Mutations in a nanobody against a GIY-YIG nuclease family protein

The target is a GIY-YIG nuclease family protein from Gammaproteobacteria.

Target sequence: MGKNKKYSIYILECCDGSYYTGITSDLQHRVDVHNSAGKYCAQHTKSRRPVKLVFSISNIESGFLARSGEKYIKSLTRAKKEKLIANDENMINLLLKRIFNDDV

Starting nanobody, numbered sequentially along the chain: EVQLVESGGGLVQPGRSLTLSCAASGSISSKSRMGWYRQAPGKQRELVAAIVNSAEIYADSVKGRFTISRDNAKNSIYLQMNSLRPEDTALYYCARGDIRRLGFHYWGQGTQVTVSS

Folding the sequences together gives this model.
Amino acid sequence: MGKNKKYSIYILECCDGSYYTGITSDLQHRVDVHNSAGKYCAQHTKSRRPVKLVFSISNIESGFLARSGEKYIKSLTRAKKEKLIANDENMINLLLKRIFNDDV
Amino acid sequence: EVQLVESGGGLVQPGRSLTLSCAASGSISSKSRMGWYRQAPGKQRELVAAIVNSAEIYADSVKGRFTISRDNAKNSIYLQMNSLRPEDTALYYCARGDIRRLGFHYWGQGTQVTVSS
Repeated sequence: MGKNKKYSIYILECCDGSYYTGITSDLQHRVDVHNSAGKYCAQHTKSRRPVKLVFSISNIESGFLARSGEKYIKSLTRAKKEKLIANDENMINLLLKRIFNDDV
Repeated sequence: EVQLVESGGGLVQPGRSLTLSCAASGSISSKSRMGWYRQAPGKQRELVAAIVNSAEIYADSVKGRFTISRDNAKNSIYLQMNSLRPEDTALYYCARGDIRRLGFHYWGQGTQVTVSS
């Protein structure tokens, strides 16, 4: 008997200081893939290894919700991403509102 | 008129465990943001853990040691704190925010956790 996978949204810091945002159902494996430059490695991180996990939100039940949060994080300025990475209270609240907000 | 009441704090030795509880009164949507914050003397209040539905966020300093959970039937959230360290000493606050508004709008009075020999 299997369970539905849970999703994580994550931010990696690349060796050149750039950020990469993604979603996955297995965070540790996905970070390892990014660092190994295997065939499933994203193009952005492939040439900018090593990468470091600097933010994550886990145990999201829906891929749709995870993709919504991913899209939001990708739209942020670098300064706002850095606040999110530092667990700034307002930025965390904005992210959670975007992921779980209804249309209000 | 949501009120939040924390309990479960206390004095414990390093390496021990505590469970904090937060009971909410009033109407709470299952989509409400709930979380635990802490503030040590002379330091800024910091996020410890947050939960919306089943999604969880943890401060790096507590990952692998603390677990947040929610019981919607009891209108409560919990923080299981394992492998406690002296640096976990702080006043721990339960917090709640509605999904439609920014921020956490309801805060408890806090429960003190002291980790000391």

Every structure here, and every verdict on whether a mutation helps, harms or preserves binding, is computed rather than measured.

Design 1. Does R101N/G103S weaken or strengthen the binder's association with the target? Result: It is predicted to weaken it, so the starting nanobody remains the working design. In the binder's CDR3, Arg101 has no lasting contact and Gly103 only grazes target Asn93. The variant cannot be placed reliably on the target, and these sparse contacts do not explain the loss.

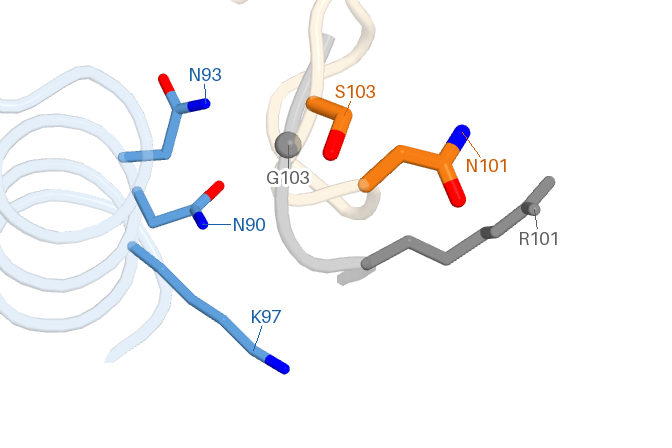
R101N/G103S near target Asn90, Asn93 and Lys97, with old side chains gray, new ones orange and target residues blue. In every panel, a dashed line is a polar contact in that particular model; only those that persist from model to model count as bonds in the text.

Design 2. Would a Y58H variant bind better or worse than the working design? Result: Neither; predicted binding is about the same, and the mutation is not kept. Binder Tyr58 in CDR2 brushes target Asn87, while histidine finds no steady partner, so there seems little to lose.

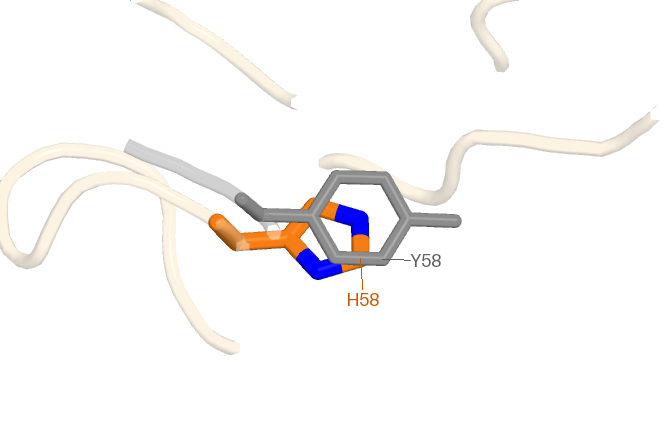
Y58H, with no target residue close enough to be drawn.

Design 3. Does N53F make the binder stick better? Result: No, it makes predicted binding worse. Binder Asn53 in CDR2 rests against target Phe100. Pairing two aromatic rings might look attractive, but no dependable pose emerges, perhaps because a rigid ring fits this spot poorly.

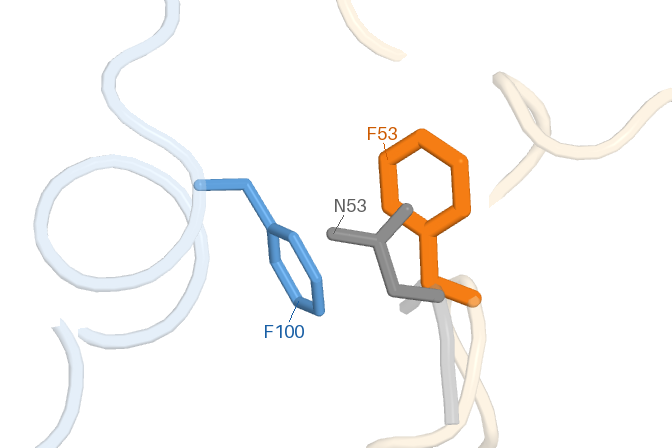
N53F beside target Phe100.

Design 4. Does N53W/L102D weaken or strengthen the association? Result: It weakens the modelled association. Binder Asn53 lies against target Phe100, and binder Leu102 against Leu94 in a target helix. The variant's placement is uncertain; the bulky tryptophan, the charge beside a hydrophobic residue, or both could be responsible.

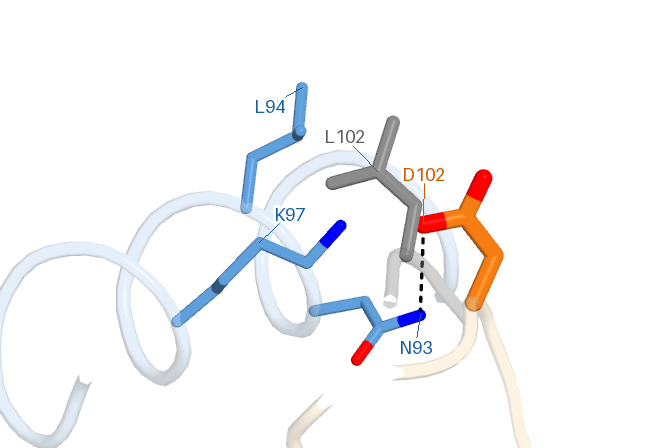
L102D near target Asn93, Leu94 and Lys97.

Design 5. If you ordered R33S/R100D, should you expect better or worse binding? Result: Worse; predicted binding drops. Binder Arg33 in CDR1 leans on target Leu96, and binder Arg100 in CDR3 on target Val104. Shorter polar side chains may lose the packing that arginine's long stem provides, though there is no reliable structure to check.

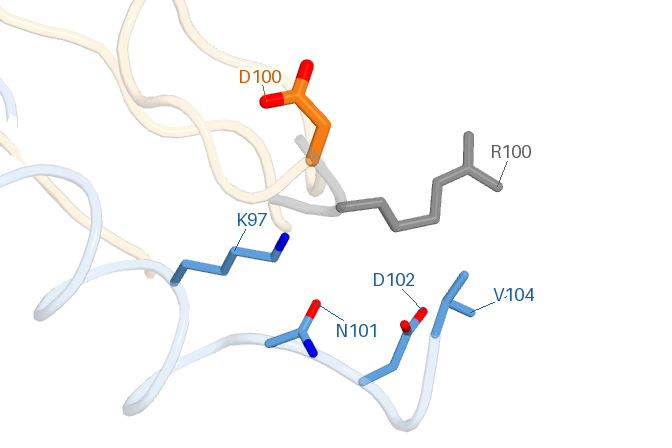
R100D laid onto the earlier design's pose, near target Lys97, Asn101, Asp102 and Val104.

Design 6. Does S54N/E56G help the binder hold the target? Result: No, computed binding gets worse. Binder Ser54 hydrogen-bonds to target Asn59 and Glu61, while binder Glu56 bonds to the same asparagine and pairs backbones with target Ser58. The variant has no clear pose. Flexible glycine may loosen that pairing, but the two mutations' effects cannot be separated.

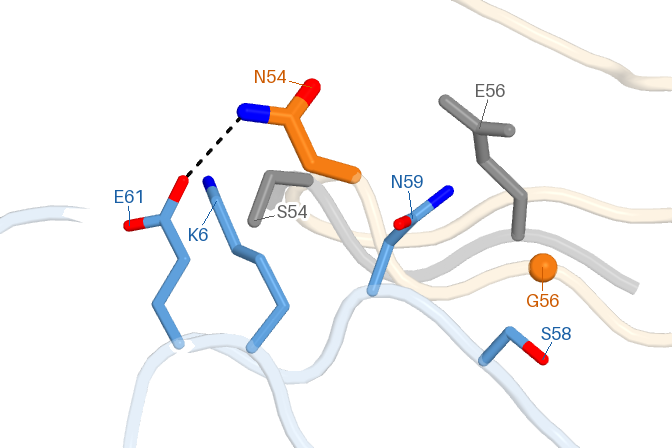
S54N/E56G near target Lys6, Ser58, Asn59 and Glu61.

Design 7. Is the association weaker or stronger with E56H? Result: Weaker, by prediction. Binder Glu56 sits along a target strand, bonding to target Ser58 and Asn59. With histidine the complex is poorly defined, possibly because its ring is awkward beside the paired backbones.

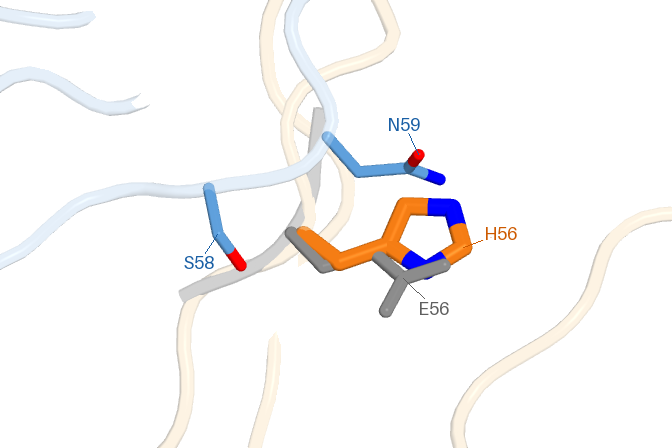
E56H laid onto the earlier design's pose, beside target Ser58 and Asn59.

Design 8. Does I99W bind better or worse than the working design? Result: Neither; it is predicted to be about the same and is not kept. Binder Ile99 in CDR3 touches Asn101 in a target loop. The tryptophan variant cannot be positioned with confidence, so contacts do not explain the tie.

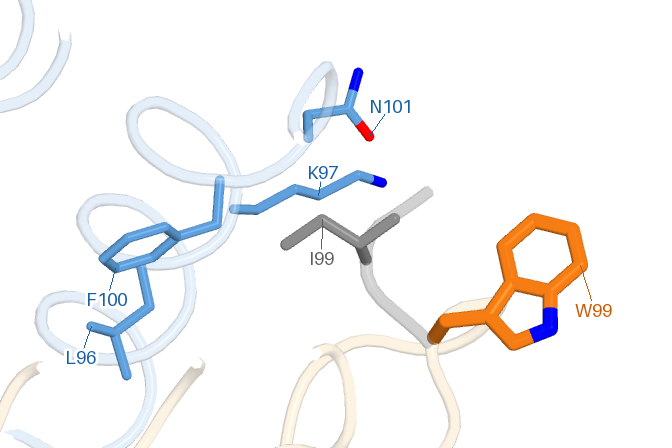
I99W near target Leu96, Lys97, Phe100 and Asn101.

Design 9. In your view, does E56T make the binder stick better? Result: Yes, it improves predicted binding and becomes the working design. Binder Thr56 keeps the backbone hydrogen bond to target Ser58 but gives up glutamate's contacts with target Asn59, which also loses its bond to the backbone of binder Ser54. The gain is not evident from contacts; small, β-branched threonine may favor the extended shape needed for strand pairing.

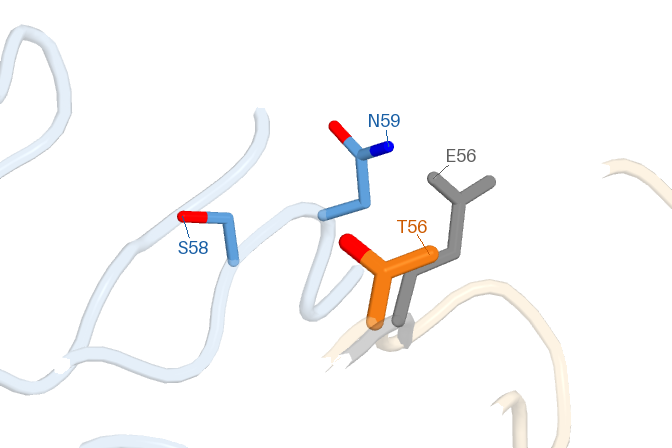
E56T beside target Ser58 and Asn59.

Design 10. Does T56A/I99Y weaken or strengthen the association? Result: It is expected to weaken it. Binder Thr56 pairs with target Ser58, whereas binder Ile99 now only skims target Lys97. The new contacts are uncertain. Alanine's lower preference for strands is a plausible cause, although tyrosine may contribute.

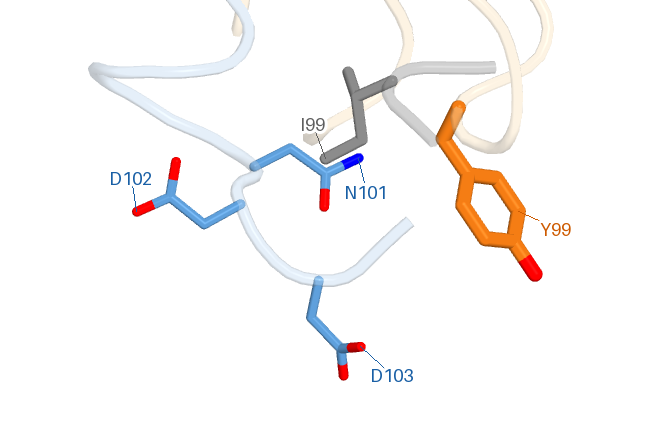
I99Y near target Asn101, Asp102 and Asp103.

Design 11. Would I57V bind better or worse? Result: Worse; modelled binding drops. Binder Ile57 in CDR2 nestles against target Ile57, Ile92 and Leu96, and valine trades the last of these for target Phe55. Binder Phe104 gains contact with target Glu89, but binder Ala55 loses its backbone bond to target Asn59, suggesting that the shorter side chain shifts CDR2.

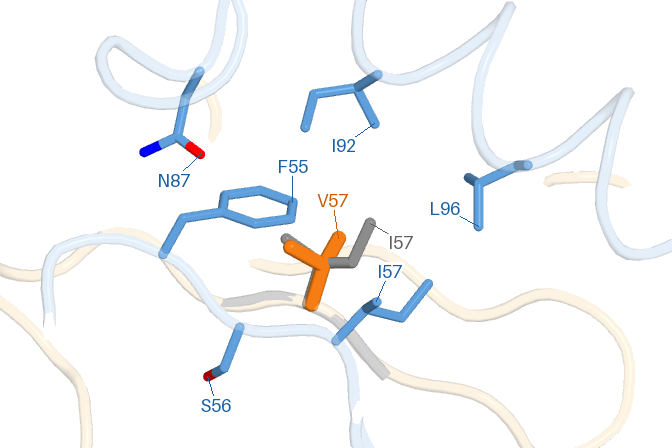
I57V among target Phe55, Ile57, Ile92 and Leu96.

Design 12. Does A55H improve the binder's grip? Result: No, predicted binding is far worse. Binder Ala55 tucks against target Ile57, Ile60 and Phe100 while bonding backbone to backbone with target Asn59. Histidine yields no credible pose, probably because this hydrophobic niche has little room beyond a methyl group.

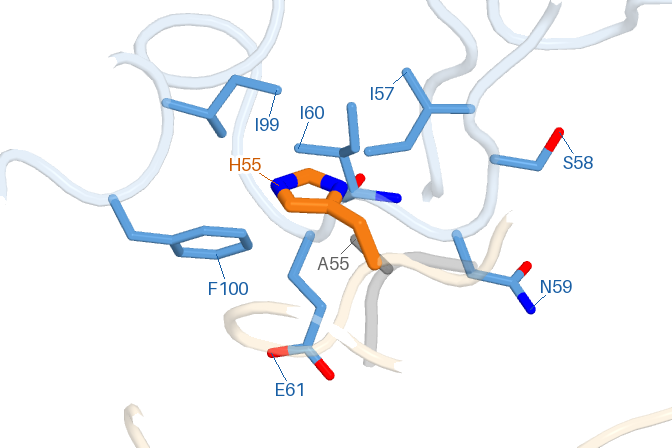
A55H laid onto the earlier design's pose, among target Ile57, Asn59, Ile60 and Phe100.

Design 13. Does T56Y/R100A loosen or tighten the association? Result: It is predicted to loosen it greatly. Binder Thr56 holds the backbone of target Ser58, while binder Arg100 only brushes target Lys97, Asp102 and Val104. Tyrosine may crowd the strand pairing, but with two mutations and an uncertain structure, the cause stays open.

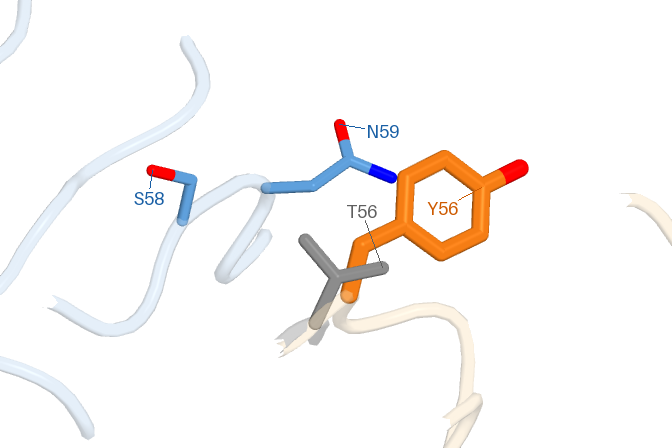
T56Y beside target Ser58 and Asn59.

Design 14. Suppose you are considering N53R/A59N: does it bind better or worse? Result: Far better by prediction, and both mutations enter the working design. Binder Asn53 only grazes target Glu61 and Phe100, whereas arginine lies against that ring and forms salt bridges with target Glu61 and Asp103. Binder position 59 lightly touches target Asn87 either way. Elsewhere, binder Ile57 gains target Phe55, and binder Ser54 releases target Glu61. Charge pairing is a likely explanation, though neither mutation is tested alone.

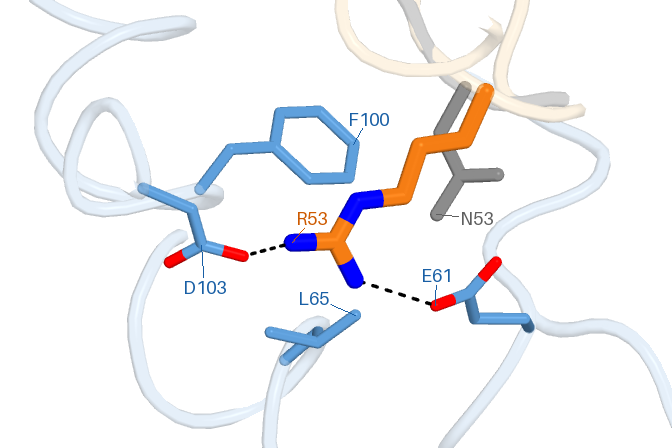
N53R near target Glu61, Leu65, Phe100 and Asp103.

Design 15. Does S54A/A55D make the binder stick better? Result: No, it makes computed binding much worse. Binder Ser54 loses the hydroxyl that bonds to the backbone of target Asn59, and replacing binder Ala55 brings a charge to the niche formed by target Ile57, Ile60 and Phe100. Either could be costly, and the variant has no well-defined placement.

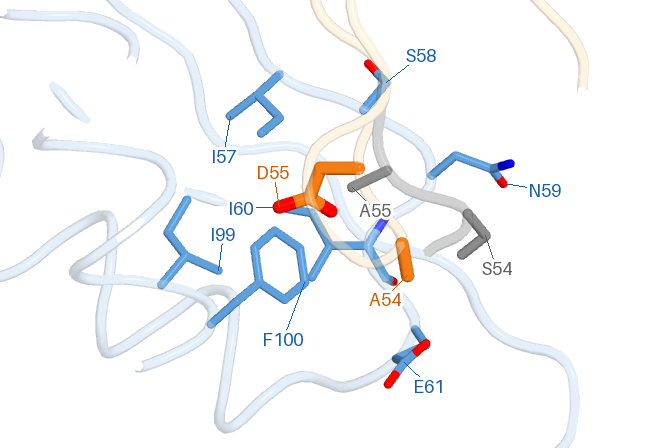
S54A/A55D laid onto the earlier design's pose, near target Ile57, Asn59, Ile60 and Phe100.

Design 16. Does F104I weaken or strengthen the association? Result: It strengthens the predicted association and joins the working design. Binder Phe104 in CDR3 rests on target Asn93, whereas isoleucine just reaches target Glu89. That glutamate gains a salt bridge with binder Arg33 and a hydrogen bond with binder Tyr37. Binder Arg33 also meets target Ile92, while binder Ile57 leaves target Ile92 and Leu96. Removing the ring may let the polar partners approach each other.

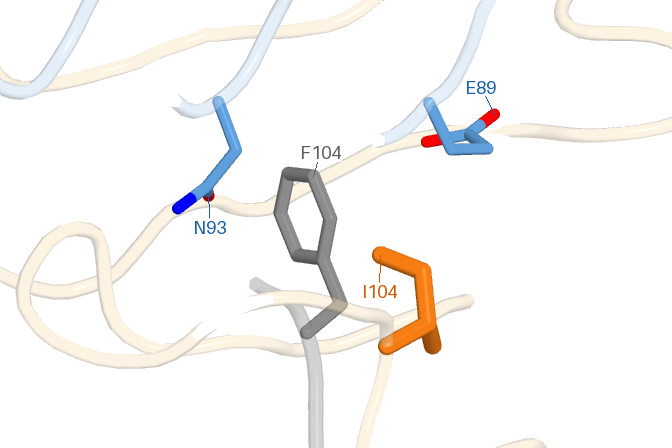
F104I near target Glu89 and Asn93.

Design 17. Would V52G/N59A bind better or worse than the working design? Result: Far worse; expected binding drops sharply. Binder Val52 in CDR2 presses against target Leu96 and Phe100, while binder Asn59 scarcely meets target Asn87. No trustworthy pose emerges. Lost hydrophobic packing seems the likelier cause, though this pair alone cannot establish it.

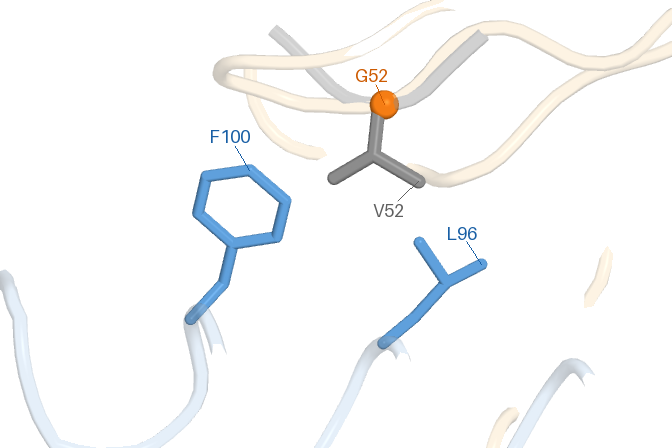
V52G laid onto the earlier design's pose, beside target Leu96 and Phe100.

Design 18. Does I57F help the binder stick? Result: No, it makes modelled binding worse. At binder position 57, phenylalanine keeps isoleucine's contacts with target Phe55 and Ile57 and adds target Asn87 and Ile92. However, binder Arg33 loses its salt bridge to target Glu89 and its contact with target Ile92, and binder Leu47 parts from target Asn87. The ring appears to gain contacts at its neighbors' expense.

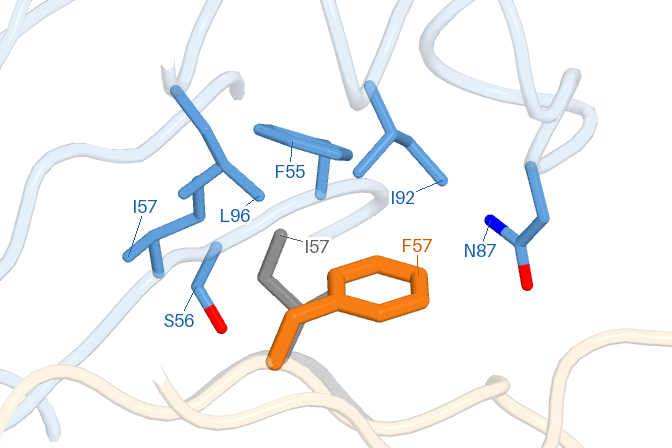
I57F among target Phe55, Ile57, Asn87 and Ile92.

Design 19. Does V52G alone weaken or strengthen the association? Result: It is predicted to weaken it greatly. Glycine removes the side chain that binder Val52 sets against target Leu96 and Phe100, and the complex becomes uncertain. This mutation suffices for a large loss, probably through missing packing and a floppier CDR2.

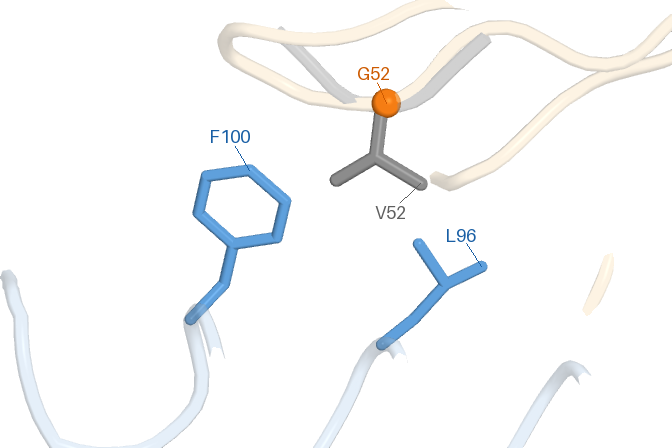
V52G alone laid onto the earlier design's pose, near target Leu96 and Phe100.

The best design overall is design 16, which carries N53R/E56T/A59N/F104I and is predicted to bind far better than the start, with a confidently modelled interface.

Its sequence: EVQLVESGGGLVQPGRSLTLSCAASGSISSKSRMGWYRQAPGKQRELVAAIVRSATIYNDSVKGRFTISRDNAKNSIYLQMNSLRPEDTALYYCARGDIRRLGIHYWGQGTQVTVSS

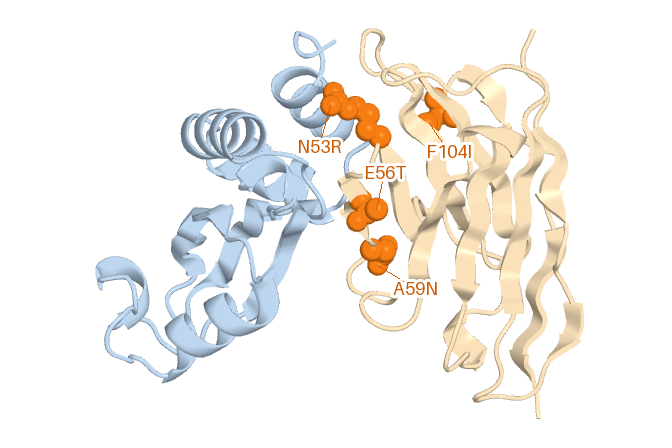
The final complex, with the target pale blue, the binder pale orange and the side chains that differ from the start as orange spheres.

The predictions favor a binder whose CDR2 pairs with the target strand at Ser58 and covers the neighboring hydrophobic surface. On the binder, that means valine at 52 against target Leu96 and Phe100, a tiny nonpolar alanine at 55, and compact, β-branched threonine at 56. At binder position 57, isoleucine is preferred to both smaller valine and larger phenylalanine.

Around this core, the predictions favor partners for the target's acidic residues: binder Arg53 for target Glu61 and Asp103, and binder Arg33 and Tyr37 for target Glu89, helped by isoleucine in place of phenylalanine at binder position 104. The best model also sets binder Ile99 and Leu102 along the target helix and bonds binder Ser54 to target Asn59, though their individual importance is less certain. The changes to avoid in the binder are glycine at 52, phenylalanine at 53, bulk or charge at 55, and rings at 56 or 57.